Changing a minibinder against a ribosomal subunit interface protein

Our target is the ribosomal subunit interface protein from Burkholderiaceae, or possibly one domain of it.

The target sequence: MRRTISDWTFRIMVEIQFENLPQSDAIEAAVNRFVMRLEATLCETTRCRVSVAADASRPVSGGPFFVHIEVDTPEKDLVSDEVSDIDVCVALLNAFHDMQTRARAHMRNERVALSACDRTLAGYRPRA

The starting minibinder: PRRRRGRERDELVRRHRMNDRILPEAFEELDAAEEEAPLDDDEEFRYLFELFRTLREEYRAAERNQ

Every structure and outcome here comes from prediction, and none from measurement.

In the first round, the binder receives H16E/D41E, and predicted affinity is far lower. In the starting design, H16 rests against the target's P22 and hydrogen-bonds to its backbone, while D41 hydrogen-bonds to the target's Q100 and forms a salt bridge with R104. The variant cannot be placed reliably on the target, so we cannot see what either glutamate does. We keep the starting design.

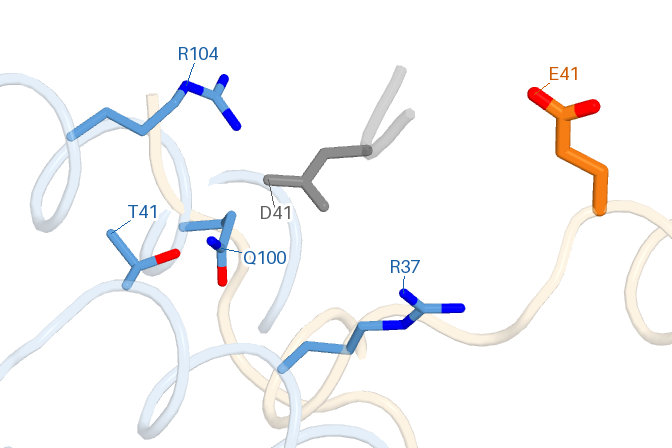
D41E, with the variant laid onto the earlier pose, showing the old side chain in gray, the new one in orange and target residues R37, Q100 and R104 in blue. Throughout, dashed lines are the polar contacts of just the one model drawn; the text goes by what most predictions agree on, which may be fewer bonds.

Next comes N19H/F27W, which is predicted to bind worse. On the binder's first helix, N19 lies against the target's V88 and C89. Histidine keeps V88, leaves C89, touches I27 and hydrogen-bonds to S24. The tryptophan meets the same target residues as F27 does: A30, R33 and F34. So a new hydrogen bond and a bigger ring need not add up to a gain, and we keep neither.

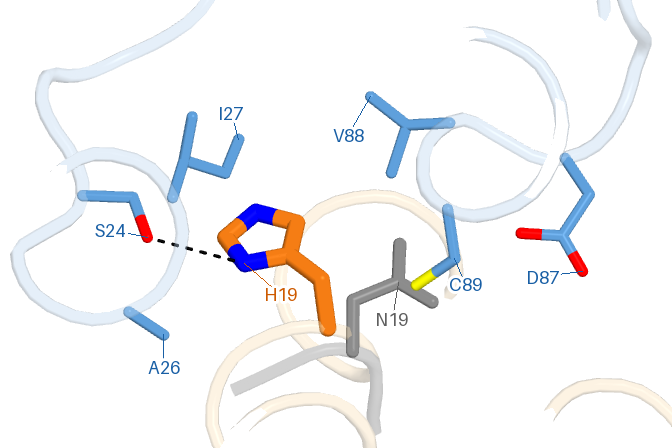
N19H among target residues S24, I27, V88 and C89.

With D41E/F49R, predicted affinity is about the same. Both changes are on the second helix. The longer acid at 41 keeps the hydrogen bond to the target's Q100 and the salt bridge to R104. Arginine at 49 gives up the target's V90 but still touches L93, perhaps because its hydrocarbon stem partly stands in for the ring. The starting design remains the best design so far.

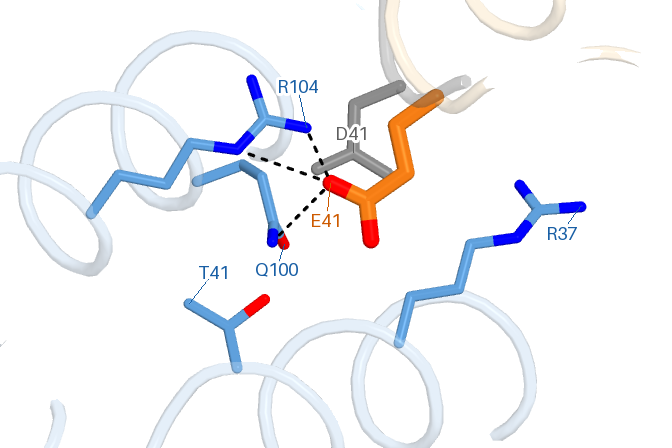
D41E beside target residues R37, Q100 and R104.

Round four, F27Y/R56I, brings a large predicted loss. Tyrosine adds a hydroxyl to a ring that sits against the target's A30, R33 and F34, and isoleucine removes the charge that pairs with the target's D87. Either could be costly, but there is no trustworthy model of this complex to tell us which. Both are dropped.

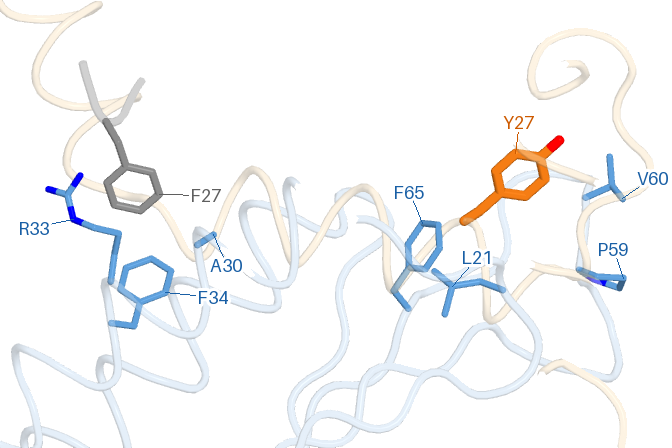
F27Y laid onto the earlier pose, near target residues A30, R33 and F34.

Now take L23F/D31G/N65A, which ranks far lower. The binder's L23 nestles among the target's A26, I27, A30 and C89, D31 pairs with the target's R33, and N65 has no lasting contact. Glycine removes that charge pair and tends to loosen a helix, which is one plausible cause. The variant's placement is too uncertain to judge the phenylalanine, and we stay with the starting design.

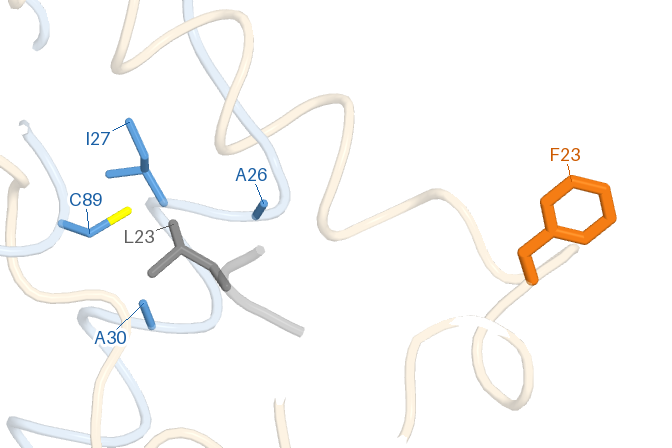
L23F laid onto the earlier pose, with target residues A26, I27, A30 and C89.

The pair N19M/E44Y is predicted to improve binding. Methionine at 19 reaches the target's I27, where asparagine meets V88 and C89. At 44, a salt bridge to the target's R37 gives way to a ring lying against both F34 and R37. Nearby, the backbone of the binder's L39 gains a hydrogen bond to R37, and its F45 picks up the target's F34 and F96. Broader nonpolar packing probably explains the gain, though we cannot divide the credit. This becomes the best design so far.

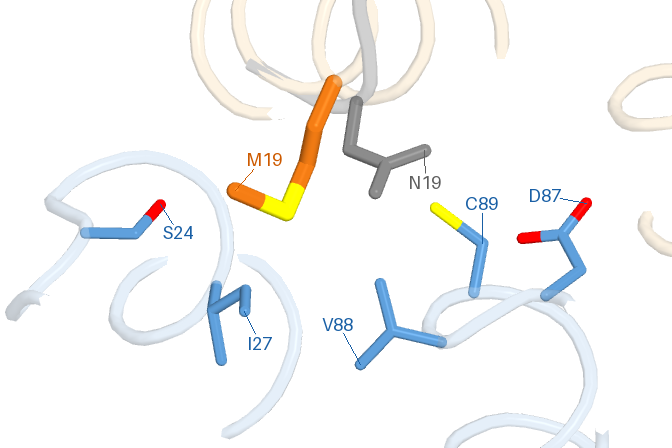
N19M among target residues I27, V88 and C89.

On that design, P1N/R3K gives a predicted gain. These positions lie at the binder's amino terminus, and neither has a stable contact with the target before or after. Further along the helix, the binder's L12 now touches the target's P22, but the contacts do not really explain the result. We carry both changes forward.

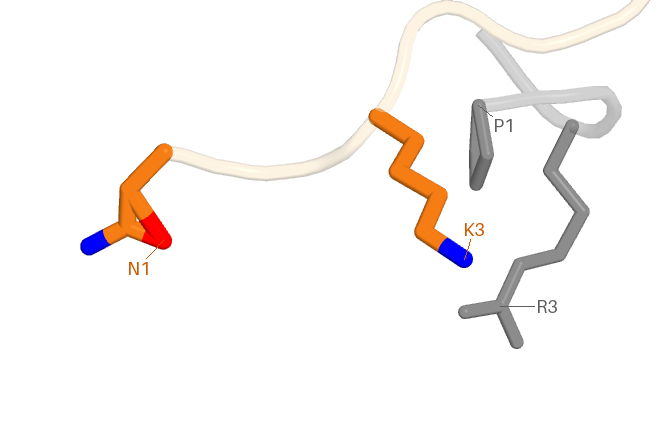
P1N/R3K, with the old binder laid onto the new pose and no target residue close enough to draw.

Round eight tries R15Y/D41Y/Y44D, and it is predicted to bind far worse. Tyrosine at 15 settles against the target's V60, F65 and V88, where arginine only grazes the surface. But tyrosine at 41 forfeits salt bridges to the target's R37 and R104. Aspartate at 44 pairs with R37 while leaving F34, and the binder's L39 loses its backbone hydrogen bond. The losses around R37 seem to outweigh any benefit at 15, and nothing is kept.

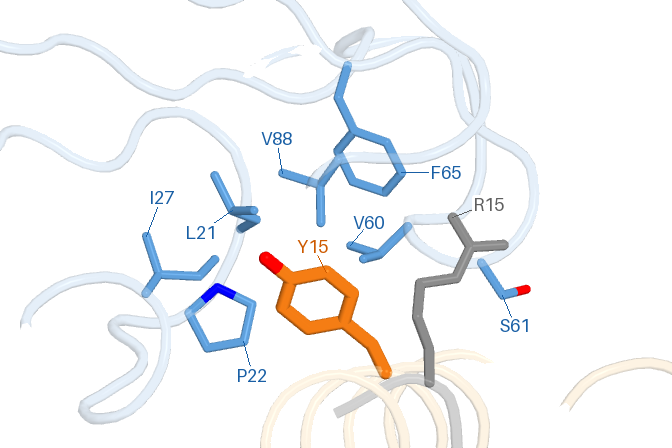
R15Y near target residues V60, F65 and V88.

For L23T/D31F/L48F, predicted affinity is much lower. The small, polar threonine loses the leucine's hold on the target's A26, I27 and C89. Phenylalanine at 31 trades a salt bridge for packing against the target's R33 and F34, while the binder's positions 27 and 48 both lose F34, and its F45 loses the target's L93. The added rings may be disturbing a nonpolar face that already fits, and we set them aside along with the threonine.

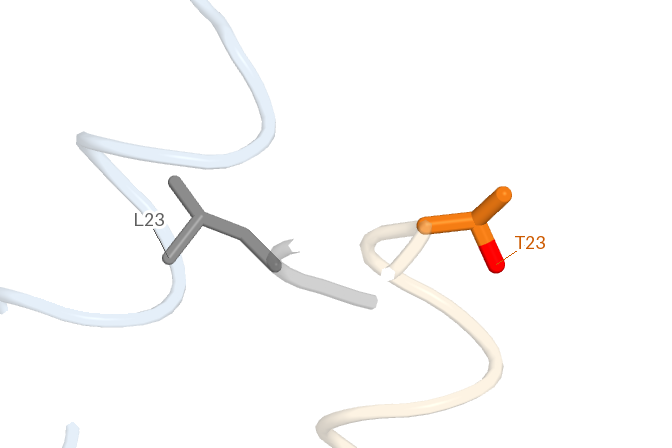
L23T, with the old binder laid onto the new pose and no target residue near enough to draw.

Then F45S/F52S ranks far lower than the best design so far. The binder's F45 spreads across the target's F34, L93, F96, H97 and Q100, and F52 covers the target's C89 and L93. The serines hydrogen-bond to the target's H97 and N94, and S52 still touches L93, but the whole binder shifts. Small polar groups apparently cannot replace that much buried surface, so the rings stay.

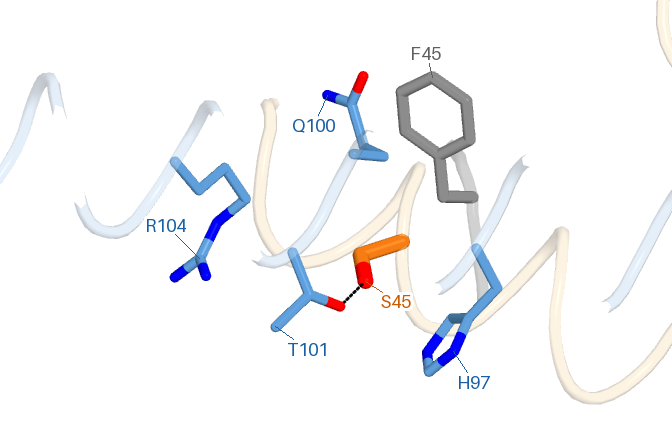
F45S, with the old binder laid onto the new pose, near target residues H97, Q100 and R104.

Early in the first helix, E8I/E11F/L12F leaves predicted binding essentially unchanged. Isoleucine at 8 touches the target's P59 and V60, phenylalanine at 11 its V60 and S61, and phenylalanine at 12 its L21 and P22. The binder's H16 gains contacts too, while its L23 loses the target's I27. Extra nonpolar contact along these loops seems to buy little overall, and the changes are not adopted.

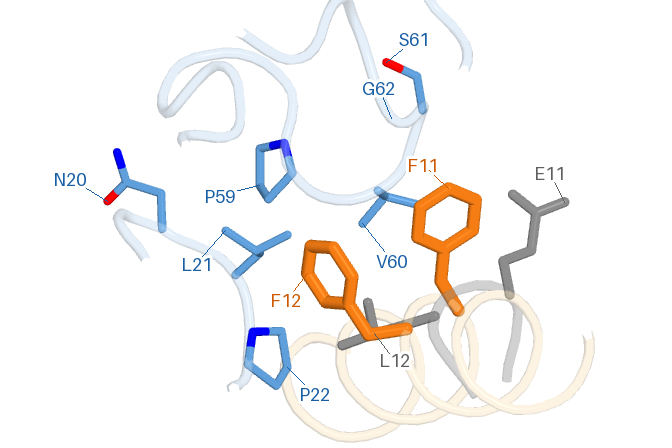
E11F/L12F beside target residues L21, P22, V60 and S61.

L12E/Y44E is predicted to impair binding greatly. Position 12 moves from the target's P22 to V60. Glutamate at 44 restores the original salt bridge to the target's R37 but leaves F34, and the binder's F45 loses the target's F34 and F96. Those contacts arrived along with the tyrosine, which suggests that Y44 also supports its neighbor. We keep the previous design.

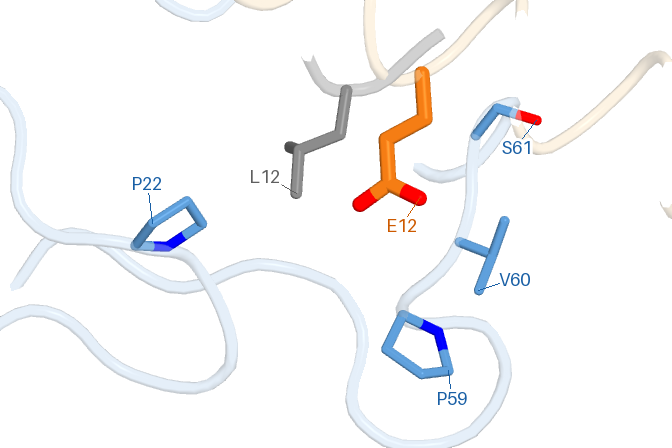
L12E with target residues P22, P59 and V60.

Where the binder's connecting loop meets its second helix, L39E/D41Y produces a large predicted loss. Position 39 no longer hydrogen-bonds through its backbone to the target's R37. Tyrosine at 41 lies along the target's H97, Q100, T101 and R104, even hydrogen-bonding to T101, but the salt bridges to R37 and R104 are gone. The binder's E34 also loses its bridge to R37. Depriving those arginines of partners is a likely cost, and neither change stays.

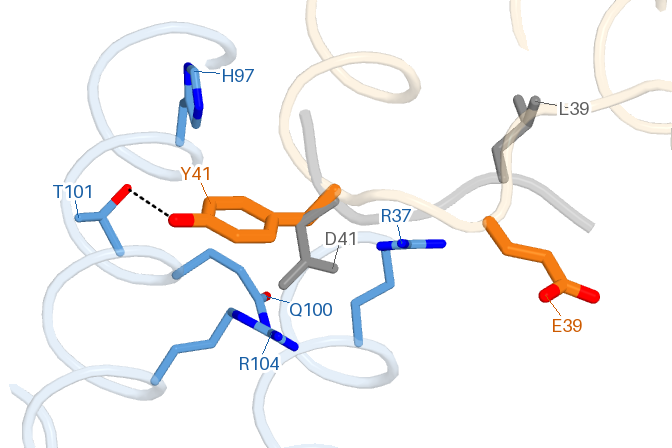
L39E/D41Y among target residues R37, Q100, T101 and R104.

In round fourteen, L12Y/F52A ranks lower. Tyrosine only brushes the target's P22 and P59, whereas leucine rests on P22. Alanine is too short to reach the target's C89 and L93, and the binder's E8 also loses the target's V60. Both changed sites give up packing, so either may contribute, and we discard the pair.

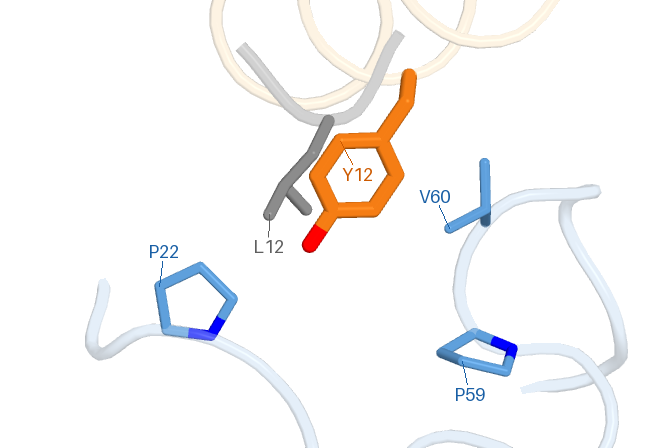
L12Y near target residues P22, P59 and V60.

With D31G/Y44G, the design is predicted to bind much worse. The salt bridge to the target's R33 disappears, as does the ring against its F34 and R37. The binder's L39 loses its hydrogen bond as well, and F49 leaves the target's L93. Beyond the missing contacts, a glycine in each helix may make the binder floppier. The best design so far stands.

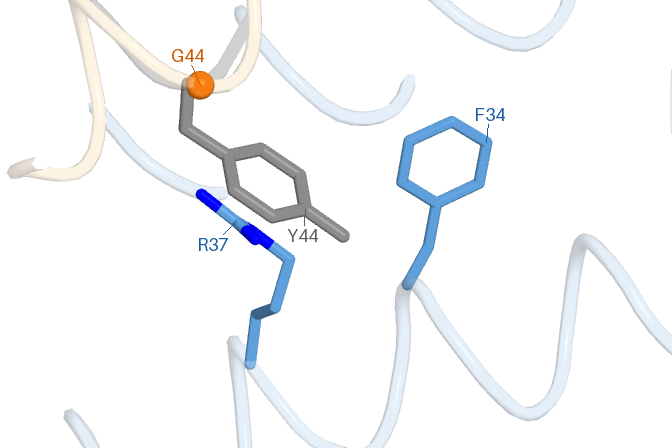
Y44G beside target residues F34 and R37.

Predicted affinity is lower for D40W/D41H. Loop position 40 hardly reaches the target's R37 with either side chain. Histidine at 41 still leans on the target's R104, but lacks the aspartate's salt bridges to R37 and R104 and its contact with Q100. The binder's E8 and L12 lose contacts too. The missing negative charge is a reasonable suspect, and we retain both aspartates.

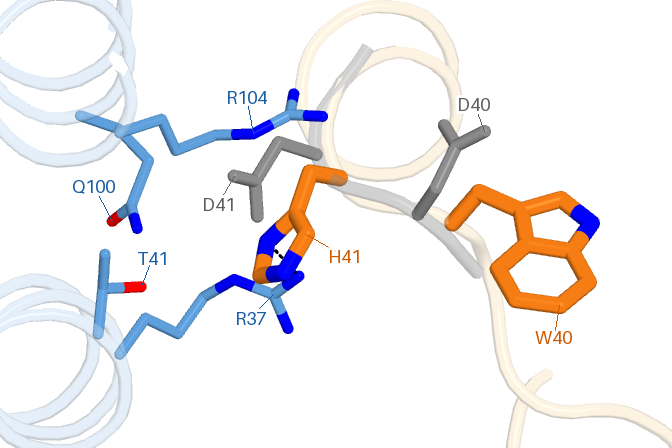
D40W/D41H with target residues R37, Q100 and R104.

L23A/F52L comes with a large predicted loss. The binder's L23 covers the target's A26, I27 and C89, and F52 approaches C89 and L93 from the other helix. Shrinking both may leave this shared patch underfilled, although no dependable pose emerges to show it. Neither change goes forward.

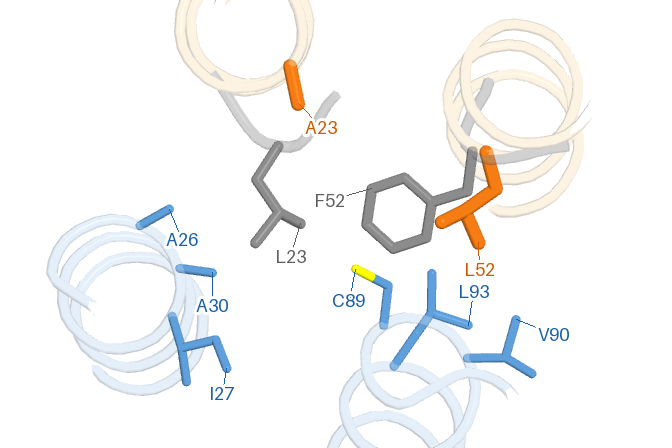
L23A/F52L laid onto the earlier pose, with target residues A26, I27, C89 and L93.

Now consider L12E/H16E/L23F, which is predicted to bind better, so we keep it. Glutamate at 12 still touches the target's P22. Glutamate at 16 leaves P22 and hydrogen-bonds to the target's S24 and the backbone of D25 and A26. That is the start of a target helix, where exposed backbone amides generally welcome a negative charge. Phenylalanine at 23 holds the target's A26 and C89 and exchanges I27 for A30. Each of these changes has appeared in a variant that ranks far lower, so a combination's result is no verdict on its individual members.

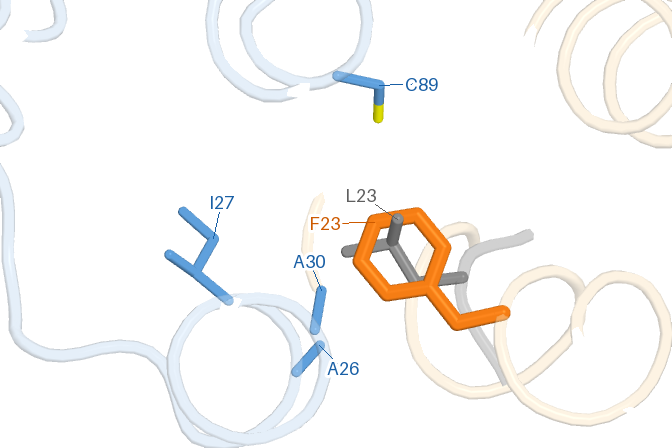
L23F among target residues A26, I27, A30 and C89.

That gives us the best design overall, which carries P1N/R3K/L12E/H16E/N19M/L23F/E44Y. Its interface is confidently modelled, and its predicted affinity is far higher than that of the starting design.

The final sequence: NRKRRGRERDEEVRRERMMDRIFPEAFEELDAAEEEAPLDDDEYFRYLFELFRTLREEYRAAERNQ

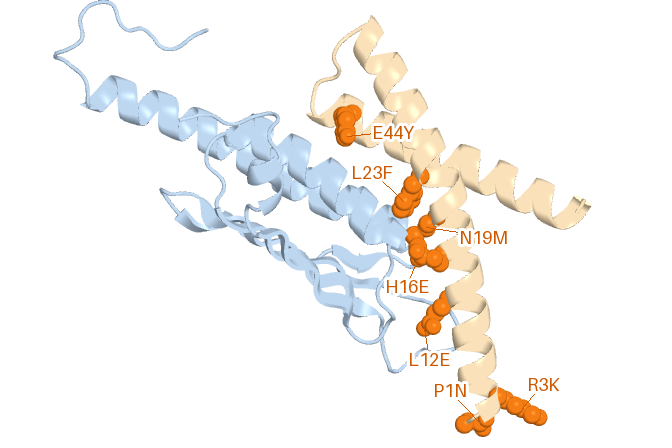
The whole final complex, with the target in pale blue, the binder in pale orange and the side chains that differ from the start as orange spheres.

So what does this target want? The predictions favor a broad nonpolar face laid across its two helices. On the binder's first helix, M19, F23 and F27 cover the target's A26, I27, A30, F34 and C89. On the second, Y44, F45, L48, F49 and F52 cover the target's F34, C89, V90, L93 and F96. Rings are favored at binder positions 44, 45 and 52, and a bulky nonpolar side chain at 23, while 49 appears more forgiving.

Around that face, the predictions favor matching charges. The binder's D31 pairs with the target's R33, its E34 and D41 with R37, its D41 also with R104, and its R56 with D87. The binder's E16 caps the start of a target helix, and its L39 backbone holds the target's R37.

The things to avoid, as far as changes made in combination can tell us, are small side chains at binder positions 23, 45 and 52, an acid in place of Y44, glycine at 31 or 44, and rings in place of the acids at 31 and 41. Extra nonpolar bulk against the target's loops brings no clear predicted gain, and a new contact is unlikely to be worth giving up the central packing or the charge pairs around it.